User: The target is the transcriptional regulatory protein TdiR: MNGVGAGDRASVCIVDDDASVRKSLANLLRSAGFGTFLFASGGEFLASDEAREAGCALLDLKMPGLGGLEIQRELALLGWGLPVICMSAHWNDDGLVQSMREGAVACLRKPFSEEALLEAIGLALRRR
The starting binder is a nanobody: DVQLVESGGGLVQAGGSLRLSCAASGFTFSGTIMYWGRQAPGKGREWVSGINWDGDRTAYASSVKGRFTISRDNAKNTLYLQMNNLKPEDTALYYCVKLDIVPPPYGRRPYVEYYWGQGTQVTVSS

This is the structural model for those sequences.
């Protein structure tokens, strides 16, 4: 059987404490051909084997415990080289600006379009 | 058990310097990412700096970059923070922090646990 594909199937980690957001993003990304790994917290994400192997991570900036900025800093010290896209629901989010200064590939304000999300992921995967 | 004991805090005038130390025991220090955090009066805890196990990767909050230097001595199980050009806004309780990735038994997912020292007070007067 001849397989014709676009190369490696990338996986995207989704880190957000809102279960409906995780599910919605997972469904969207799977329909676009990505694998997904879902995490409700930064601790669960940082402890996972999946995080070490993913092509990029979508990080909600505001979560109980470890937020997206803290996770981003952990990833830098771990040296995994995992590209980060931050997500925020806030209009006046100093964390969004700080995340970009600390090396996030892109930041998305909720709600964001499918096109904006897929563009950000494309950019992140080229940097891996 | 894990112990983190900070020292070296004190009262210093603006523009001055202090060197904080954190003596670590109860774990393999040379295999652990370490952090400094601080808490100013009336504010939440703030991440200040981090360093990986062998010291070849470091990171700093933008408010302290260029003024503070994190380092470690794995032979002495000690974490350091050199603080130069101190400002009144650096006044805070400073504590060292370790992160564990803890595998629960029987194949459950690992989780992250943080240990915090009790801290050492730094007060910067104008």
């Amino acid at each position: 059987m001849n397989g014709v594909g676009a190369g490696d199937r990338a996986s995207v980690c989704i880190v957000d404490d809102d279960a409906s957001v995780r599910k919605s993003l997972a469904n969207l990304l799977r329909s676009a051909g990505f694998g997904t790994f879902l995490f409700a917290s930064g601790g669960e994400f940082l402890a996972s084997d999946e995080a070490r192997e993913a092509g990029c991570a979508l990080l909600d900036l505001k979560m109980p415990g470890l937020g997206g900025l803290e996770i981003q800093r952990e990833l830098a010290l771990l040296g995994w080289g995992l590209p980060v896209i931050c997500m925020s629901a806030h209009w006046n989010d100093d964390g969004l600006v700080q995340s970009m200064r600390e090396g996030a590939v892109a930041c998305l304000r909720k709600p964001f379009s499918e096109e904006a999300l897929l563009e950000a992921i494309g950019l992140a995967l080229r940097r891996r | 058990d894990v112990q983190l004991v900070e020292s070296g805090g004190g009262l210093v005038q603006a523009g001055g310097s202090l060197r904080l130390s954190c003596a670590a025991s109860g774990f393999t220090f040379s295999g652990t990412i370490m952090y400094w955090g601080r808490q100013a009066p009336g504010k939440g805890r703030e991440w200040v700096s981090g360093i990986n196990w062998d010291g070849d990767r470091t990171a700093y909050a933008s408010s302290v970059k260029g003024r503070f230097t994190i380092s470690r001595d794995n032979a002495k199980n000690t974490l350091y923070l050199q603080m130069n050009n101190l400002k009144p806004e650096d006044t805070a309780l400073y504590y060292c922090v370790k992160l564990d990735i803890v595998p629960p038994p029987y194949g459950r997912r690992p989780y992250v646990e943080y240990y915090w020292g009790q801290g050492t007070q730094v007060t910067v007067s104008s």
Which site is in question?

Advisor: It spans target Leu38 and Phe39 on a strand, Leu66 and Gly79 in loops, and helical residues including Gly43, Glu44, Leu46, Ala47, Arg73, Glu74, Leu77 and Leu78. Numbering is sequential along each chain, with no antibody scheme. None of these binders has been made or tested; structures and outcomes alike are computed. Each trial mutates the best design so far, called the template.

User: The starting template has no reliable pose, so its contacts are unknown. Would mutating binder tyrosine 35 to valine in CDR1 and threonine 58 to tyrosine in CDR2 let a variant outcompete it?

Advisor: No, it is predicted to lose. Its pose is also uncertain, so contacts cannot say why.

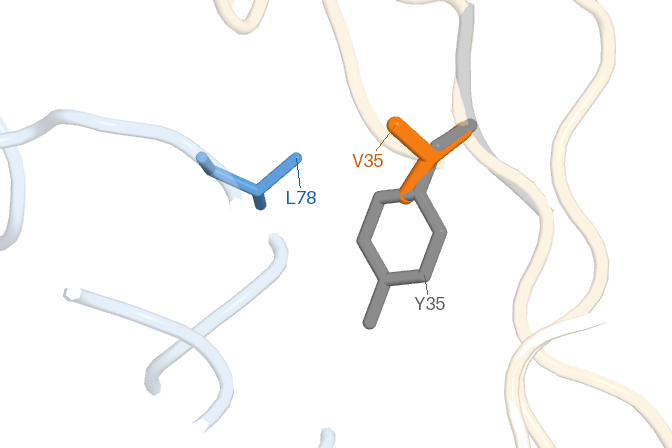
Tyrosine 35 to valine near target Leu78, with the old binder overlaid on the new pose, the old side chain gray, the new orange and the target blue. Each close-up shows one of several predicted models, with close polar atoms joined by dashes; only those that persist from model to model count as bonds in the text.

User: Does isoleucine 101 to phenylalanine, in CDR3, reduce binding?

Advisor: Yes, predicted binding falls. There is still no dependable pose to interpret, and the template stays.

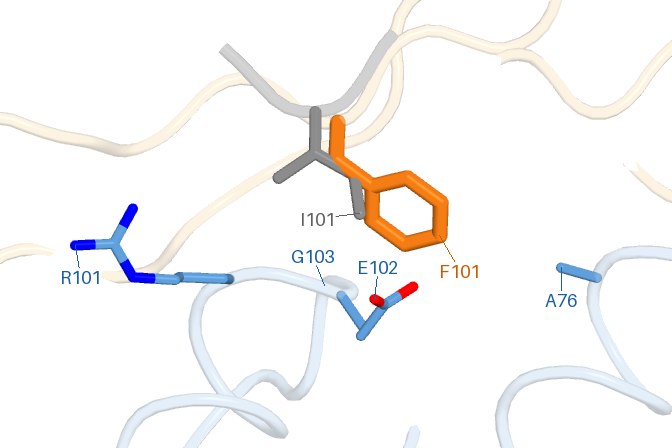
Binder isoleucine 101 to phenylalanine, with the old binder overlaid on the new pose, near target Ala76, Arg101, Glu102 and Gly103.

User: Take glycine 50 to aspartate in CDR2 with valine 112 to aspartate in CDR3. Which binds more tightly, variant or template?

Advisor: The template is expected to. Neither settles convincingly on the target, leaving the cause open.

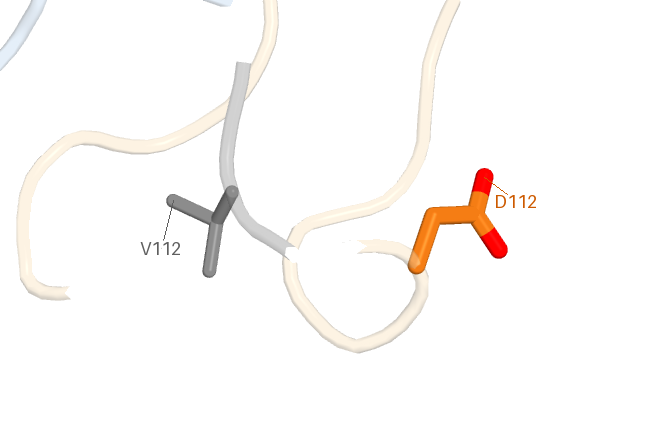
Valine 112 to aspartate, with the old binder overlaid on the new pose.

User: Are tryptophan 53 to proline and aspartate 56 to serine, both in CDR2, likely to hurt the interaction?

Advisor: No, they are predicted to help, and both enter the template. A credible pose now appears, although neither new residue steadily touches the target. Proline may restrain the loop, or shedding a bulky ring and a negative charge may ease its approach. Neither mutation can be credited alone.

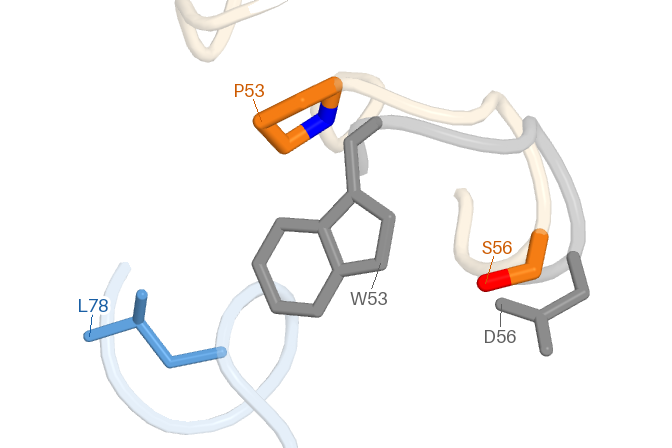
Tryptophan 53 to proline and aspartate 56 to serine, with target Leu78.

User: Asp100 in CDR3 has no stable target contact. What verdict would you give aspartate 100 to glutamine?

Advisor: Unfavourable; predicted binding goes down, so the template keeps aspartate. Glutamine has no stable contact either, but the surroundings rearrange. Binder Tyr35 and Leu99 now rest against target Glu74, while binder Ile101 leaves target Gly43 and Leu46. Binder Arg109 trades its salt bridge with target Glu44 for packing against Phe39. The losses may outweigh the gains.

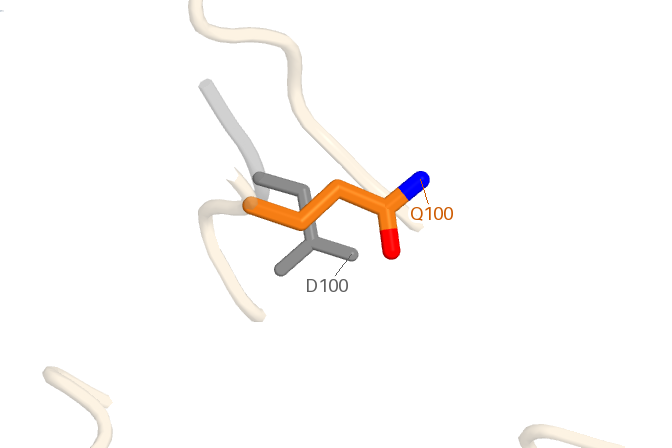
Aspartate 100 to glutamine in close-up.

User: In CDR3, Leu99 grazes target Leu66 and Glu74, and Tyr114 grazes target Gly65, Leu66 and Glu70. Would a variant with leucine 99 to valine and tyrosine 114 to arginine outcompete the template?

Advisor: Plausibly not; they are predicted to be evenly matched, and the template stays. Val99 keeps the same faint contacts. Arg114 hydrogen-bonds to the backbone of target Gly65 and forms a salt bridge with Glu70, and binder Asn52 settles against target Leu77. The new polar bonds may only repay the cost of displacing water.

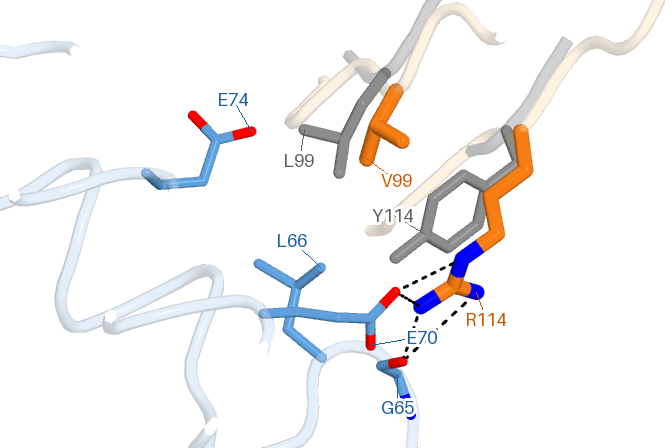
Tyrosine 114 to arginine and leucine 99 to valine, with target Gly65, Leu66, Glu70 and Glu74.

User: Arg57 in CDR2 lies against target Leu77 and Gly79, while binder Leu99 still skims Leu66 and Glu74. Does arginine 57 to asparagine with leucine 99 to tryptophan reduce binding?

Advisor: Yes, predicted binding falls sharply, and the pair is dropped. No reliable pose remains. Tryptophan may be too bulky there, or asparagine too short to replace arginine's packing.

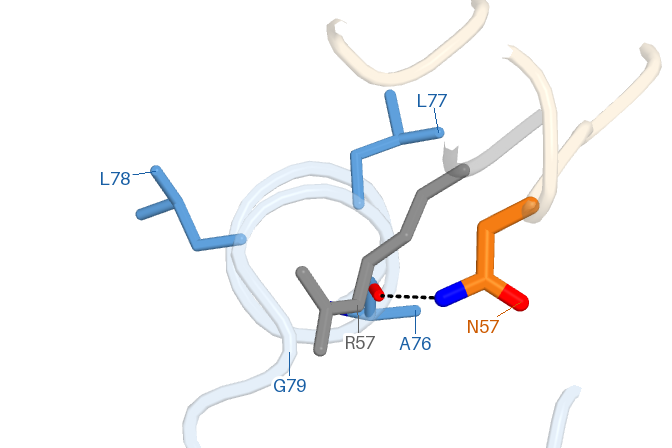
Arginine 57 to asparagine, with target Ala76, Leu77, Leu78 and Gly79.

User: At that same loosely touching position, compare leucine 99 to arginine with the template. Which binds more tightly?

Advisor: The variant is predicted to, and it becomes the template. Arg99 lies against target Glu74 and forms a salt bridge with it, suggesting that a long, positive side chain suits this acidic spot.

The pose also shifts. Binder Tyr111 meets target Glu44, binder Val112 forms a backbone-to-backbone hydrogen bond with target Gly43, and binder Arg109 moves its salt bridge from target Glu44 to Glu50. Binder Ile101 leaves target Gly43 and Leu46. Some of the benefit may come from this reseating.

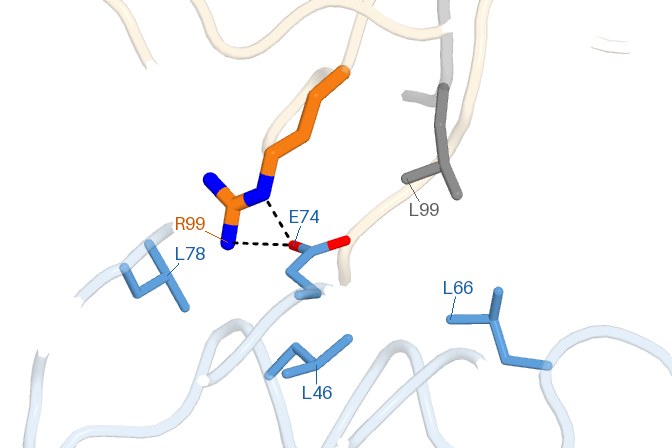
Leucine 99 to arginine, with target Leu46, Leu66, Glu74 and Leu78.

User: Neither Gly31 in CDR1 nor Asp100 in CDR3 steadily touches the target. Is glycine 31 to serine with aspartate 100 to glutamine likely to hurt?

Advisor: No, the pair is expected to help, and both carry forward. Neither gains a lasting contact, though binder Ala59 now meets target Leu77. Glutamine alone loses in the earlier template, so either serine supplies the benefit or glutamine behaves differently in this setting, beside Arg99. The contacts do not decide it.

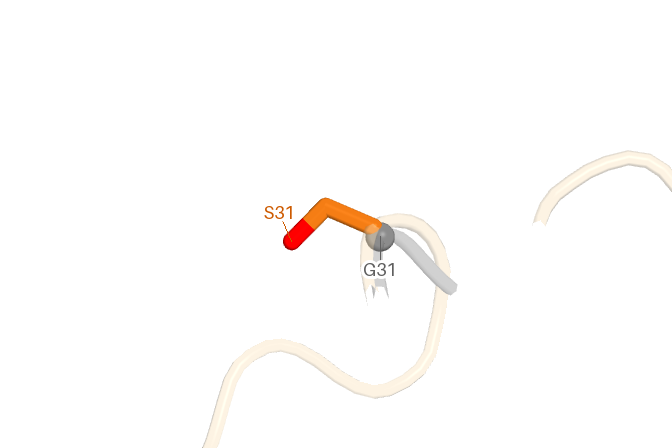
Glycine 31 to serine in close-up.

User: Asn52 and Thr58 in CDR2 only brush target Leu77. What is your verdict on asparagine 52 to tyrosine with threonine 58 to leucine?

Advisor: Strongly unfavourable; predicted binding drops far below the template's. Tyr52 presses against target Leu78, and Leu58 still just brushes Leu77. Binder Ile33 loses its packing with target Leu78, and binder Arg57 with target Gly79. The new ring may displace neighbours that already fit.

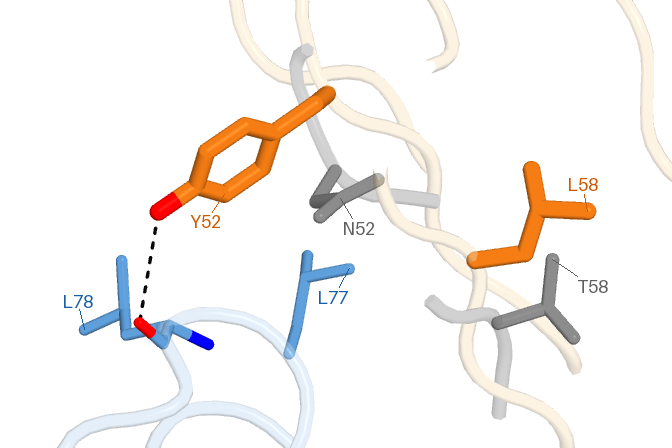
Asparagine 52 to tyrosine and threonine 58 to leucine, with target Leu77 and Leu78.

User: Pro103 in CDR3 makes no consistent target contact. Would the proline 103 to arginine variant outcompete the template?

Advisor: Yes, on the predictions it plausibly would, and it becomes the template. Arg103 makes no consistent contact either, but binder Arg109 gains a hydrogen bond to the backbone of target Leu38, and binder Val112 nestles against target Gly43. Removing proline may free the loop to sit better, and positive charge may suit the acidic site.

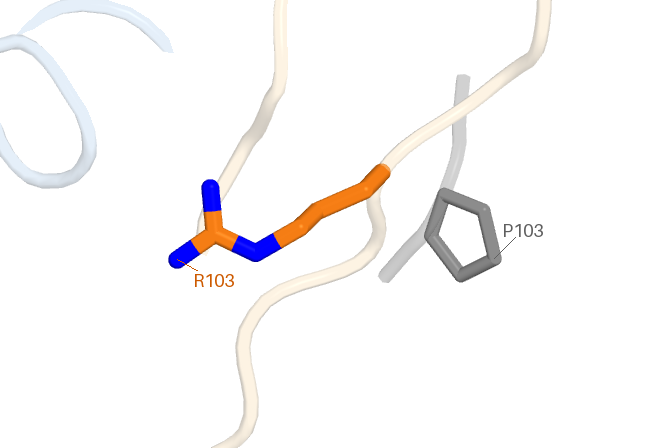
Proline 103 to arginine in close-up.

User: Besides those backbone bonds, Arg109 rests on target Phe39 and Glu44, and Val112 on target Gly43, Leu46 and Ala47. Does arginine 109 to valine with valine 112 to leucine, both in CDR3, reduce binding?

Advisor: Yes, the predicted loss is large, and neither is kept. Val109 retains only Glu44. Leu112 keeps the backbone bond and packing with Gly43 and Leu46, but loses Ala47. Binder Ile101 picks up target Ala47, and binder Tyr35 replaces Arg99 in packing against target Glu74. Valine probably lacks arginine's reach, and leucine may crowd the helix, but the effects are not separated.

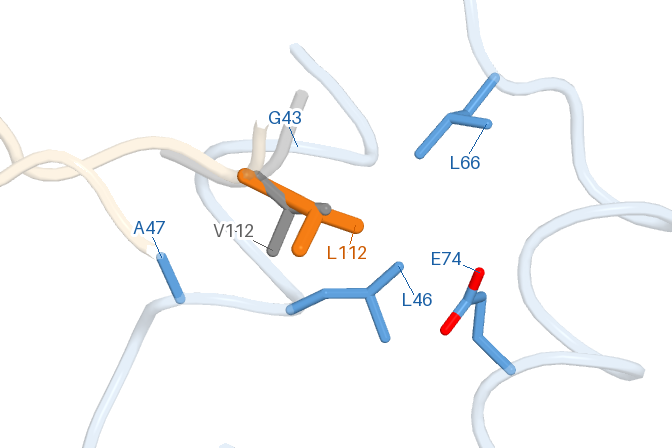
Valine 112 to leucine, with target Gly43, Leu46, Ala47, Leu66 and Glu74.

User: Binder Arg99 packs and pairs with target Glu74. Which binds more tightly, the arginine 99 to histidine variant or the template?

Advisor: The template, by a wide predicted margin. His99 scarcely reaches Glu74. Binder Tyr35 gains packing there, while binder Ile33 loses target Leu77. Histidine is shorter and mostly uncharged, so, like leucine and valine, it probably cannot supply the salt bridge.

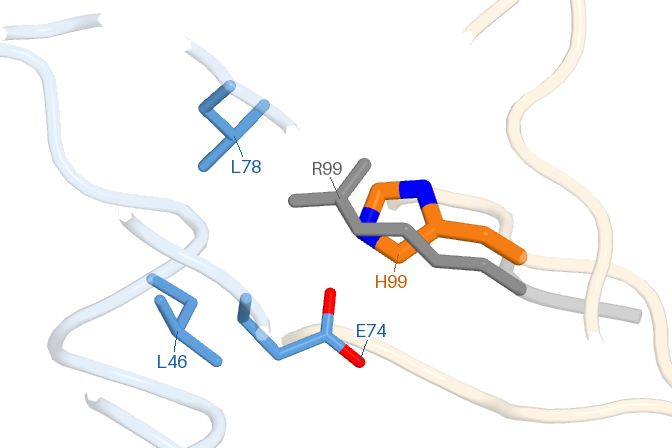
Arginine 99 to histidine, with target Leu46, Glu74 and Leu78.

User: Binder Arg57 contacts target Leu77 and Gly79, while binder Gln100 has no steady partner. Is arginine 57 to isoleucine with glutamine 100 to aspartate likely to hurt?

Advisor: Yes, it is predicted to hurt badly, so the template stands. Ile57 keeps only Leu77, Asp100 finds no steady partner, and binder Val112 loses its packing with target Gly43. Both mutations make the binder more negative, which may suit this glutamate-bearing surface poorly, but neither can be blamed alone.

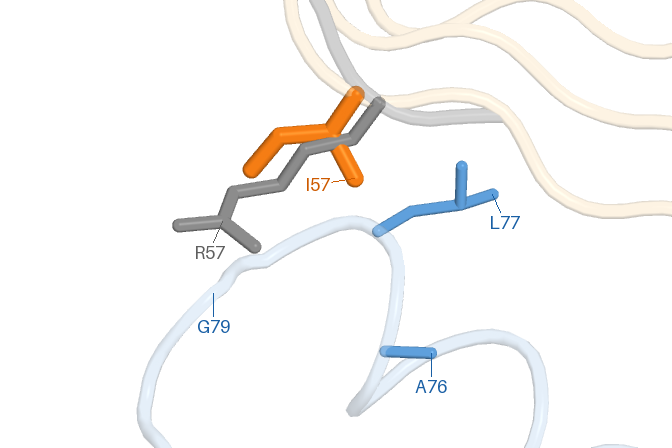
Arginine 57 to isoleucine, with target Ala76, Leu77 and Gly79.

User: In CDR1, Ile33 sits against target Leu77 and Leu78, and Tyr35 touches Leu77 and hydrogen-bonds to target Glu74. What verdict would you give isoleucine 33 to arginine with tyrosine 35 to tryptophan?

Advisor: Very unfavourable; predicted binding plunges, and both are discarded. The pose becomes uncertain. Plausibly, arginine puts charge against two nonpolar leucines, while tryptophan adds bulk and removes the hydroxyl available to Glu74.

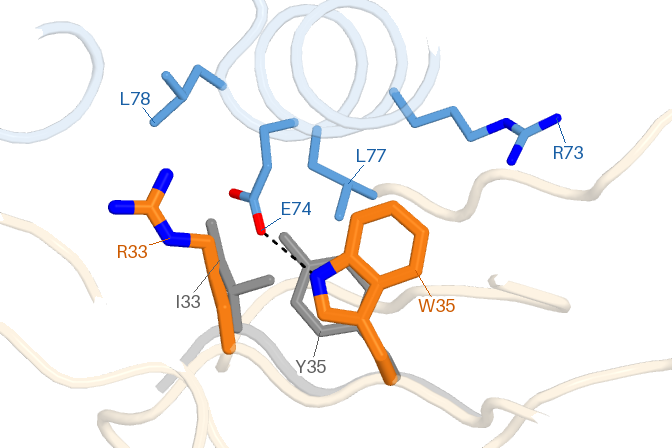
Tyrosine 35 to tryptophan and isoleucine 33 to arginine, with target Arg73, Glu74, Leu77 and Leu78.

User: With binder Arg57 still against target Leu77 and Gly79, would the arginine 57 to lysine variant outcompete the template?

Advisor: Plausibly not; their predicted binding is about equal, and arginine stays. Lys57 keeps Leu77 but loses Gly79. That suggests the Gly79 contact is dispensable, and that length or positive charge matters more.

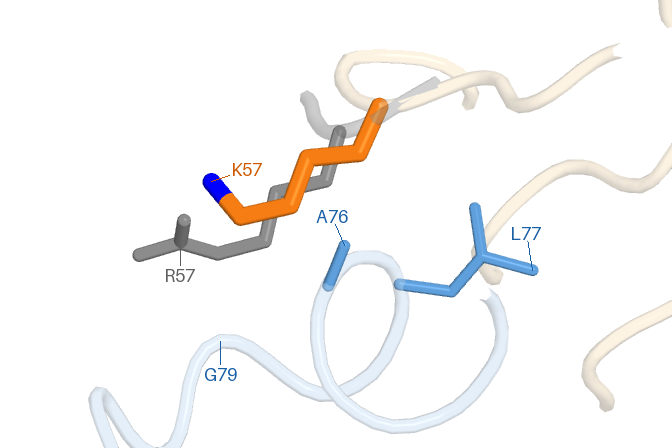
Arginine 57 to lysine, with target Ala76, Leu77 and Gly79.

User: Which design is best overall?

Advisor: The template carrying Ser31, Pro53, Ser56, Arg99, Gln100 and Arg103. It has a confidently modelled interface and is predicted to bind far better than the start. Its sequence is: DVQLVESGGGLVQAGGSLRLSCAASGFTFSSTIMYWGRQAPGKGREWVSGINPDGSRTAYASSVKGRFTISRDNAKNTLYLQMNNLKPEDTALYYCVKRQIVRPPYGRRPYVEYYWGQGTQVTVSS

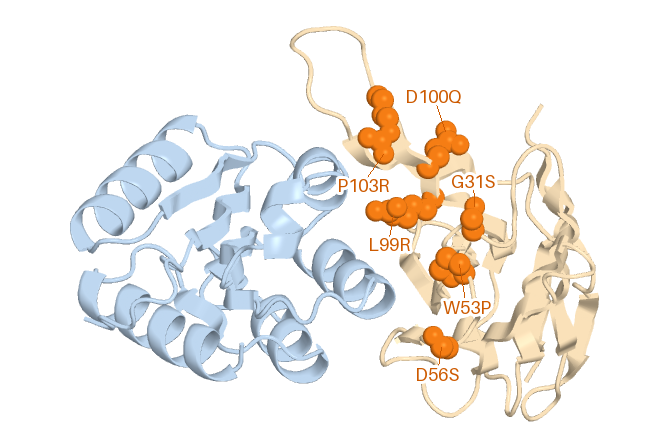
The whole final complex, with the target pale blue, the binder pale orange and side chains that differ from the start as orange spheres.

User: What does this target want from a binder?

Advisor: The predictions favour a long, positive side chain at binder position 99, with arginine pairing with target Glu74 and binder Tyr35 and Tyr114 adding hydrogen bonds to it. Around target Leu77 and Leu78, they favour nonpolar packing from binder Ile33, joined on Leu77 by Tyr35, a small Ala59 and arginine or lysine at 57. Framework Trp47 rests against target Arg73.

Further along CDR3, the favoured arrangement has a long Arg109 reaching target Leu38, Phe39 and Glu44, an aromatic Tyr111 over target Gly43 and Glu44, and a compact Val112 against target Gly43, Leu46 and Ala47. Positions without steady contacts also appear to matter: binder Arg103 helps alone, while Pro53 with Ser56 and Ser31 with Gln100 help as pairs.

The predictions argue against histidine at binder position 99. Less certainly, because the evidence comes from paired mutations, they also disfavour extra bulk at 35, 52 or 112, charge at 33, and shorter, uncharged side chains at 57 or 109.